# Mutating a nanobody against axonemal dynein heavy chain 3

Target, axonemal dynein heavy chain 3 from Pancrustacea (possibly a single domain): MMVPDYVMIAKIVLFSIGFIEADSLARKIIDTYRLCSEQLSTQHHYDYGMRAVKAVLQAANNLRLLMPDVPESQVVLRAIREVNLPKFVAQDVPLFEGIVQDLFPSEKDSTITIDPALMTAIQKTLQENNLQVRQ

Starting nanobody: QVQLVETGGGSVQAGDSLTLSCAASERIDSFNFIGWYRQVPGKEREPVAALHVKYGITNYADSVEGRFTISRDNAKNTMYLRMSSLKPEDTAVYYCAALRFPGDEAFYLYWGQGTQVTVSS

Co-folded model of the target and the binder:
């Protein structure tokens, strides 16, 4: 069954990269795509399958490393937005935003604005310093 | 294709220790994360332990924290799960897993075939 496998895969990946609430966040990722498939328009290029889930998980991994002090749900929400917003046609963007607001209600106004120069410096520092991470 | 093969499962008594091994067909340091998962029939596969390969950071399920230890031996391309103070509720099929993020848009999750651990009261 594909749906249970997606949640399990997402939970495994999130747990592996250190997310504490891996089960809850995995279910939210999968639910986002299920609701998108039910509510958004039908477009040939829309993909809500394993490739789309993998893209979110890879984005979450990268963002977690860049923003270690940001709450986990905000990191996952940003990963979902970065992967998906560029793909949606304009009429679907408000519907998508409604879906993620429903699934992440405490994060409605939590979009983090990071100075691009600061983000670049953080990325370089993480890559250059064989990072020591709190155990 | 990456292959993972678990060994070391078996039947033991509550309170015993057991070490599972997982041999990989590629170097352990070629993966981003390695881990152990388990499944009881009729339930979802659940995470047990994970290790960030580059930084050595570990994460454990609450139910095994302090009793189980994930480790690896890069020379042998093998990861381990040392399980101590085993309880009947640890009875499950145990799977090793490896995760590779070789680029921005790809990840690969590899599984072993599983090995049975049975803990009798």

The site is mostly helical. Target Ile9, Ile12, Val13, Phe15 and Ile17 form a hydrophobic surface around Ser16, while a second stretch contributes Met50, Lys54, Leu57 and Gln58. The nanobody meets them with its framework and its three binding loops, the CDRs.

Numbering is sequential along each chain, not by an antibody scheme, and residues belong to the binder unless assigned to the target. Every structure and binding outcome here is a computed prediction, not a measurement.

## 1. G56H/N59W/F107N

In CDR2, Gly56 makes no steady contact, while Asn59 lies against target Phe15 and hydrogen-bonds to its backbone. In CDR3, Phe107 nestles among target Ile9, Val13, Met50, Lys54 and Leu57.

Predicted binding is greatly diminished relative to the start, and no reliable complex emerges. Losing either the hydrogen bond or the hydrophobic ring could be responsible.

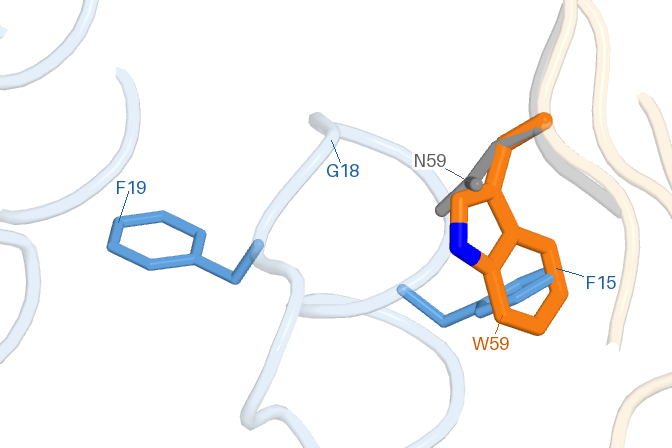
N59W is overlaid on the earlier pose near target Phe15, Gly18 and Phe19, with the old side chain gray, the new orange and the target blue. Each close-up shows one of several predicted models, with close polar atoms joined by dashes; the text goes by what most predictions agree on, which may be fewer bonds.

## 2. F33L/L109N

Phe33 in CDR1 touches target Ser16 and Ile17, and Leu109 in CDR3 touches target Ile9 and Ile12.

Introduced into the starting binder, the pair is predicted to impair binding severely. No dependable pose remains to inspect, but a polar asparagine plausibly suits those isoleucines poorly.

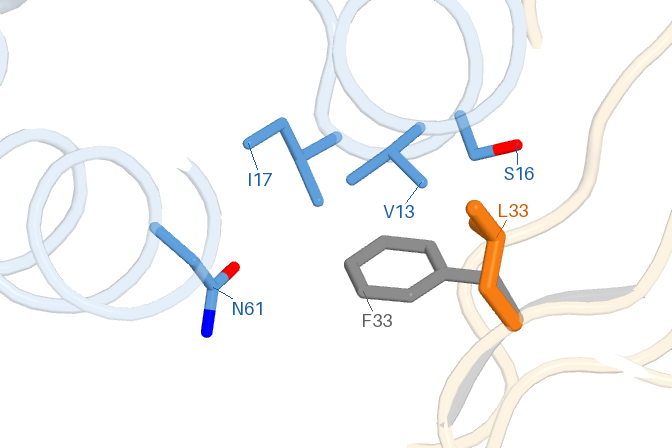
F33L is overlaid on the earlier pose near target Ser16 and Ile17.

## 3. A50L/D104E/L109W

Ala50 in CDR2 sits against target Phe15 and Ser16, and Leu109 against target Ile9 and Ile12. Asp104 in CDR3 has no steady partner.

This variant is expected to bind much less strongly than the start and cannot be placed confidently. Extra bulk at position 50 or 109 may crowd the interface.

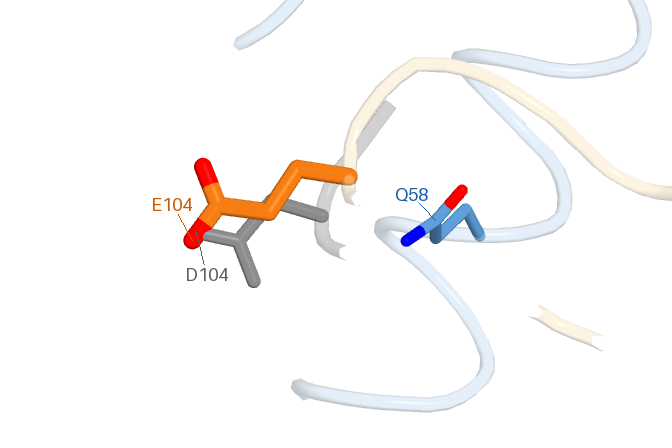
D104E is overlaid on the earlier pose near target Gln58.

## 4. D104F/F107Y

The unengaged Asp104 becomes aromatic, and Phe107, in its largely hydrophobic patch, gains a hydroxyl.

Modelled binding falls far below that of the start, with no trustworthy pose. Burying a hydroxyl or exposing a phenylalanine could each be costly.

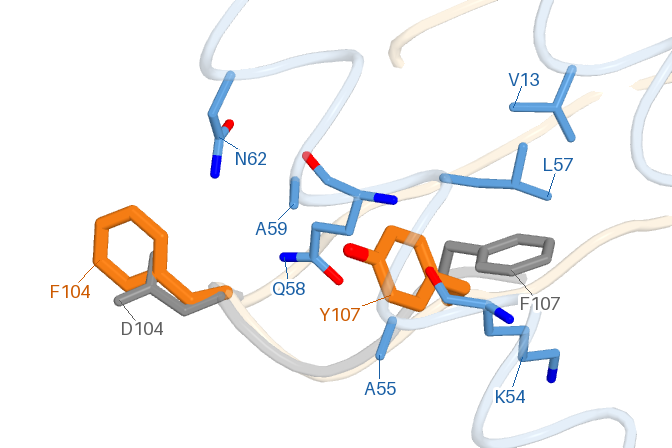
F107Y and D104F are overlaid on the earlier pose near target Val13, Lys54, Leu57 and Gln58.

## 5. L99V/F107Y

The same change at Phe107 now accompanies shortening of CDR3 Leu99, which only grazes target Val13.

Together they are predicted to impair binding severely, again leaving the pose uncertain. Tyr107 is the shared suspect, though neither mutant isolates it. The start remains the best design so far.

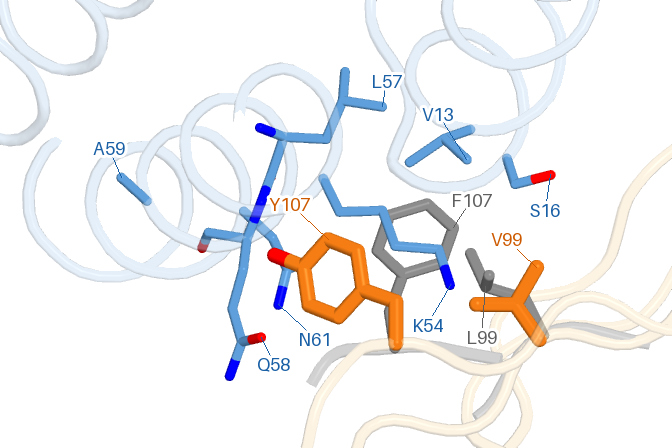
F107Y and L99V are overlaid on the earlier pose near target Val13, Ser16 and Leu57.

## 6. H52R

His52 in CDR2 has no steady contact with the target.

The H52R variant is predicted to bind more strongly and becomes the best design so far. Arg52 hydrogen-bonds to target Asn61 and rests against target Leu65, while Phe101 picks up target Val13. Arginine's length likely lets it reach partners that histidine cannot.

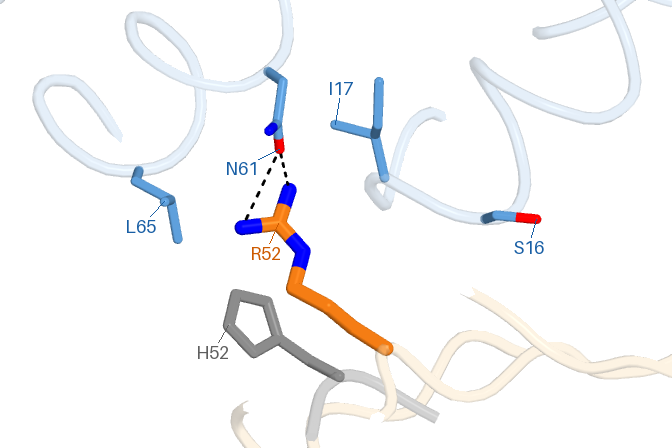
H52R is shown with target Ser16, Ile17, Asn61 and Leu65.

## 7. P102N/D104E/F107W

Pro102 and Asp104 in CDR3 lack steady contacts, whereas Phe107 bridges both stretches of the site.

Predicted binding is diminished relative to the H52R design. Trp107 retains only target Ile9, and the other new residues remain unengaged. Either the larger ring or an altered loop shape might explain the loss.

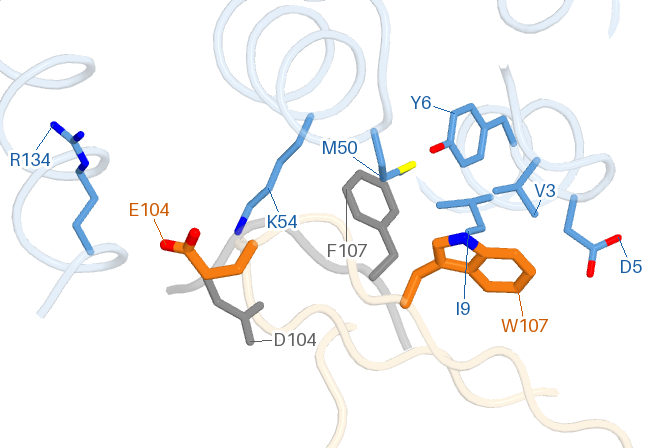
F107W and D104E are shown with target residues including Tyr6, Ile9, Met50 and Lys54.

## 8. I57V/F107P

Ile57 in CDR2 has no steady partner, and Phe107 gives up its well-packed aromatic ring.

In the H52R design, these mutations have essentially no effect on predicted binding and are not kept. Pro107 holds target Ile9 and Met50. Phe33 gains target Val13 and Arg52 gains target Ser16 and Ile17, but Glu44 loses a salt bridge to target Lys11 and Phe101 leaves target Gln58. Gains and losses may cancel.

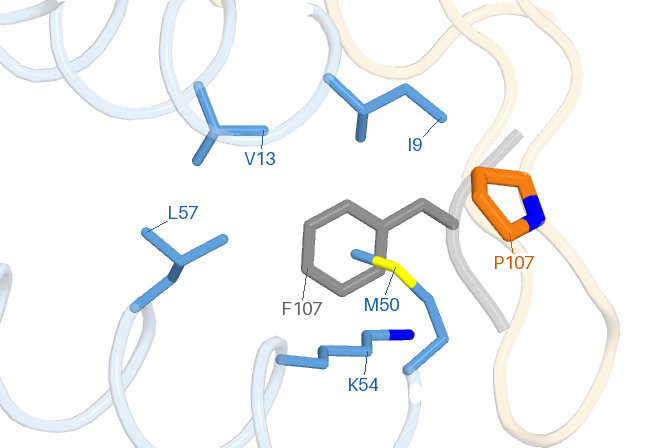
F107P is shown with target Ile9, Val13, Met50, Lys54 and Leu57.

## 9. N59S/F107E

Asn59 now hydrogen-bonds to the backbone of target Phe15 and Phe19, and Phe107 occupies its usual patch.

The variant is expected to bind far less strongly than the H52R design, and no reliable pose is found. Serine may be too short for those bonds, and glutamate would bring charge onto a mostly nonpolar surface.

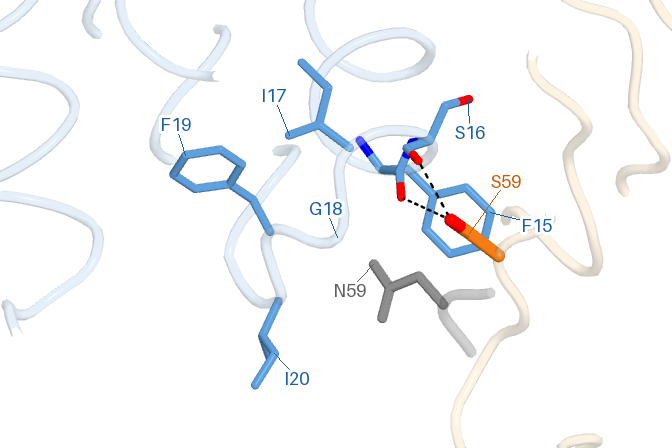
N59S is shown with target Phe15 through Ile20.

## 10. F107W

Phe107, touching target Ile9, Val13, Met50, Lys54 and Leu57, now changes alone.

Predicted binding is preserved, and H52R remains the best design so far. Trp107 keeps all those partners, with the same shifts elsewhere as in mutant 8. The loss in mutant 7 therefore seems to involve P102N or D104E, perhaps in combination with tryptophan.

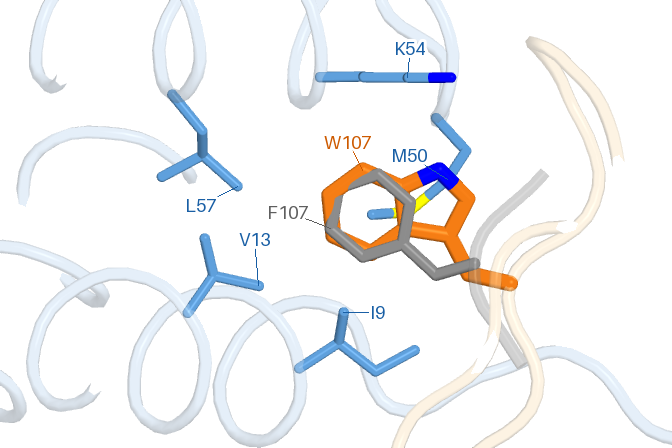
F107W is shown with target Ile9, Val13, Met50, Lys54 and Leu57.

## 11. F33T/E105D

Phe33 covers target Ser16 and Ile17, and Glu105 in CDR3 leans on target Arg51.

Introducing the pair improves predicted binding, so both are carried forward. Thr33 touches target Ser16, Arg52 takes up target Ile17, and Asp105 merely brushes target Lys54. A small polar side chain may suit the serine better, although neither mutation is tested alone.

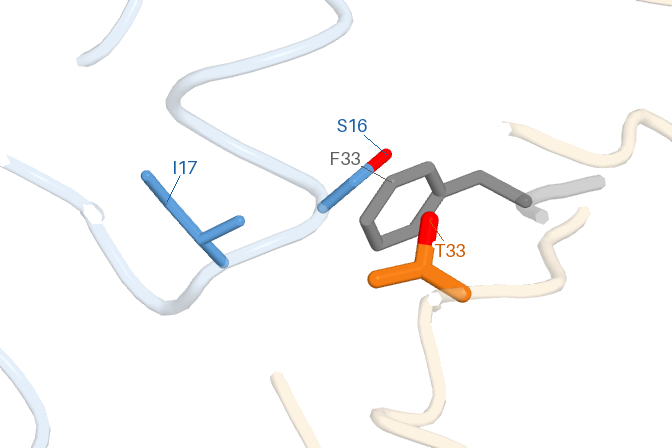
F33T is shown with target Ser16 and Ile17.

## 12. L99I/P102I

Leu99 now rests on target Val13, while Pro102 still has no steady contact.

This variant is predicted to bind more strongly and becomes the best design so far. Ile99 keeps the same partner and Ile102 gains none. Instead, hydrogen bonds form from Thr33 to target Ser16 and from the Gly103 backbone to target Gln58. Asp105 meets target Arg51, while Arg45 loses target Met8. The benefit looks indirect, perhaps through a resettled CDR3.

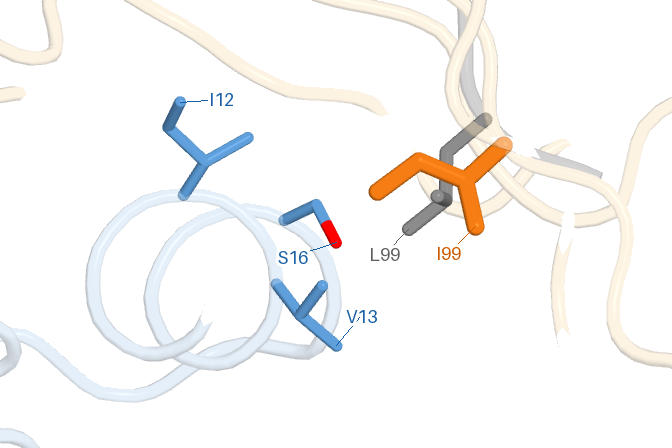
L99I is shown with target Ile12, Val13 and Ser16.

## 13. I99T

Ile99, against target Val13, becomes smaller and more polar.

Predicted binding is greatly diminished, so isoleucine stays. Thr99 loses that contact and only skims target Ile12. Both side chains branch at the beta carbon, which suggests that hydrophobic bulk is what matters.

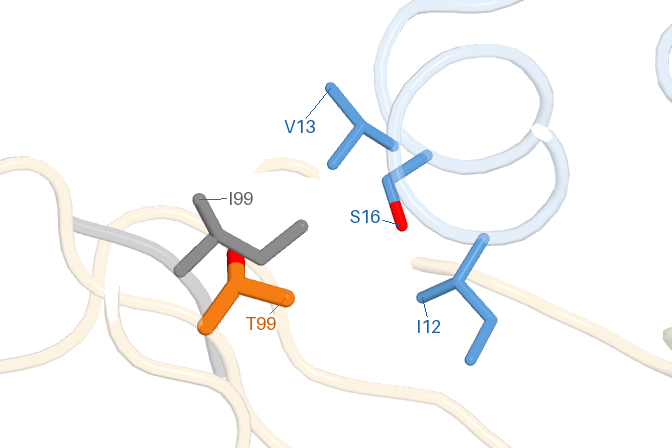
I99T is shown with target Ile12, Val13 and Ser16.

## 14. Y55R/F107H

Tyr55 in CDR2 lies on target Leu65, and Phe107 contacts target Ile9, Val13, Lys54 and Leu57.

Added to mutant 12, the pair is predicted to impair binding severely. The pose shifts, leaving His107 against target Tyr6, Ile9 and Met50, and Arg55 just reaching target Val133 and Arg134. Arg52 and Ile99 gain packing, but Thr33 and framework Tyr37 lose hydrogen bonds. Both replacements may be too polar for the original surfaces.

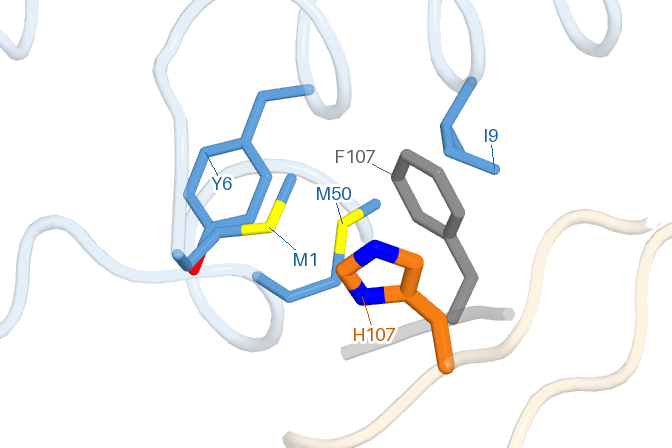
F107H is shown near target Met1, Tyr6, Ile9 and Met50, with the old binder overlaid on the new pose.

## 15. F101Y/D105R

Phe101 in CDR3 contacts target Val13, Ile17, Gln58 and Asn61, and Asp105 touches target Arg51 and Ala55.

The variant is expected to bind much less strongly than mutant 12. Tyr101 loses target Val13 and Ile17, Arg105 keeps only target Ala55, and the Thr33 hydrogen bond disappears. The hydroxyl may displace the ring, or the new positive charge may repel target Arg51.

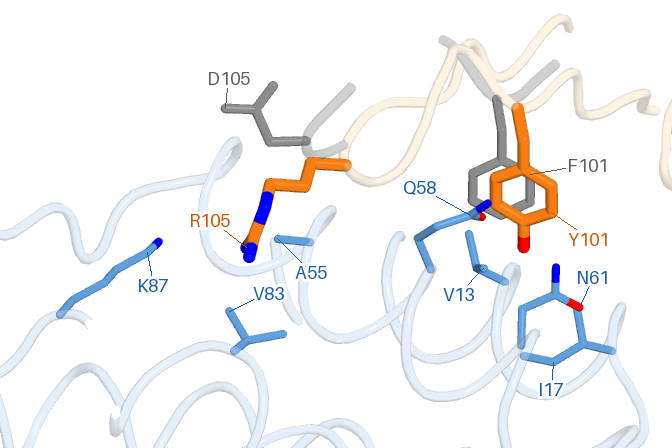
F101Y and D105R are shown with target residues including Val13, Ile17, Ala55 and Gln58.

## 16. G103P/D104G/A106G

In CDR3, the Gly103 backbone hydrogen-bonds to target Gln58. Asp104 grazes target Lys54, Ala55 and Gln58, and Ala106 grazes the same lysine.

Predicted binding is enhanced, and all three mutations are kept. The new residues touch the target only lightly, and Asp105 loses its packing, but the Ile102 backbone now bonds to target Gln58. Proline restricts a backbone and glycine permits unusual turns, so together they may favor a better-fitting loop.

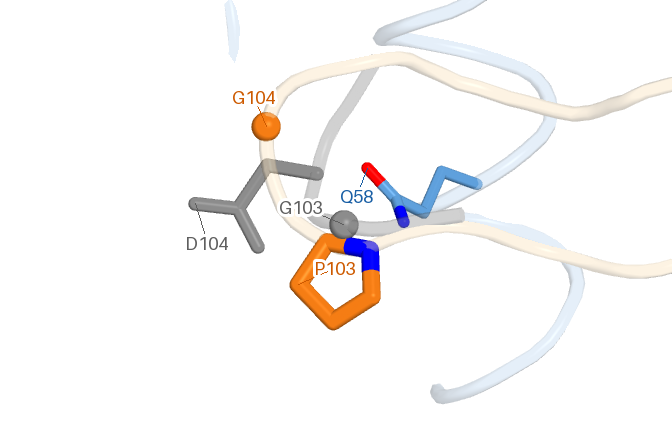
G103P and D104G are shown with target Gln58.

## 17. D29S

Asp29 in CDR1 makes no steady target contact.

Introduced into mutant 16, D29S has no appreciable effect on predicted binding and is not kept. Ser29 is equally unengaged, presumably lying too far away to matter.

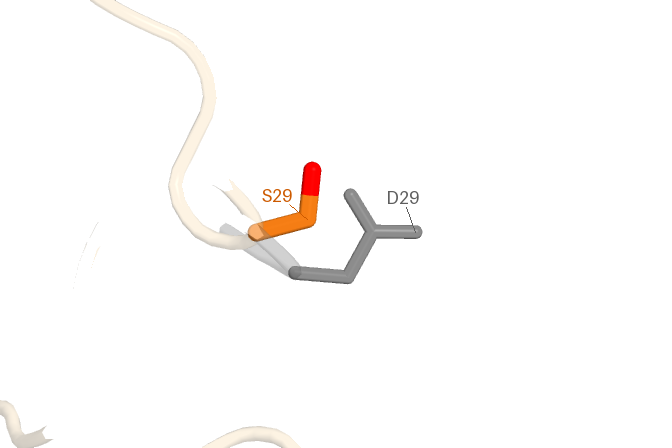
D29S is shown with no target residue near enough to draw.

## 18. I99T/F101W/I102G

Ile99 touches target Val13, Phe101 spans target Val13, Ile17, Gln58 and Asn61, and Ile102 supplies the backbone bond to that glutamine.

This variant is predicted to bind far less strongly than mutant 16. Thr99 and Gly102 have no steady contacts, and Trp101 trades target Ile17 and Asn61 for Lys54 and Leu57. Phe107 loses target Leu57 and Arg52 its bond to the target Ile17 backbone, although Asp105 regains target Arg51. Given mutant 13, I99T could explain much of the loss.

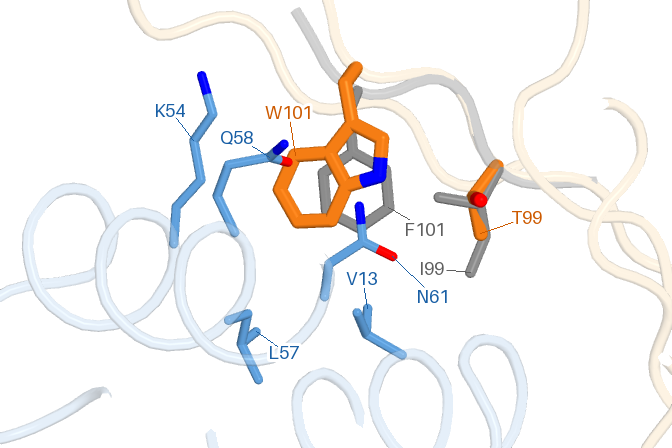
F101W and I99T are shown near target Val13, Lys54, Leu57 and Gln58, with the old binder overlaid on the new pose.

## What the target wants from a binder

The best design overall is mutant 16, which carries F33T/H52R/L99I/P102I/G103P/D104G/E105D/A106G. Its interface is modelled confidently, and it is predicted to bind far more strongly than the start.

Final nanobody: QVQLVETGGGSVQAGDSLTLSCAASERIDSFNTIGWYRQVPGKEREPVAALRVKYGITNYADSVEGRFTISRDNAKNTMYLRMSSLKPEDTAVYYCAAIRFIPGDGFYLYWGQGTQVTVSS

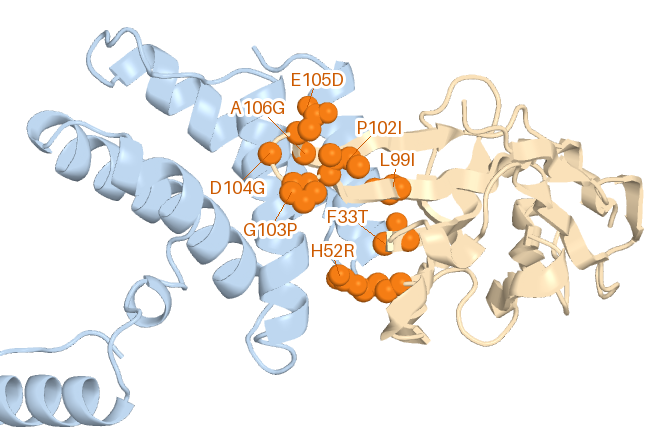
The final complex shows the target in pale blue, the binder in pale orange and the side chains changed from the start as orange spheres.

The predictions favor hydrophobic cover for the target's helices. Ile99 and Phe101 meet target Val13, while Tyr37, Leu109 and Trp111 surround target Ile12, and Pro47 and Ala50 lie against target Phe15. Position 107 appears to need nonpolar character more than one exact shape: phenylalanine and tryptophan perform alike, and proline is tolerated alongside I57V.

Around this core, the models favor polar side chains of suitable reach: a small threonine at 33 for target Ser16, a long arginine at 52 for target Asn61 and the Ile17 backbone, and asparagine at 59 for the backbone of target Phe15 and Phe19. Positions 102 to 106 seem chiefly to shape CDR3 and present its backbone to target Gln58.

The clearest change to avoid is a small polar residue at 99. The predictions also discourage polar or charged replacements at 107, including tyrosine, and changes at 50, 59, 101 or 109, though that evidence comes only from combined mutations.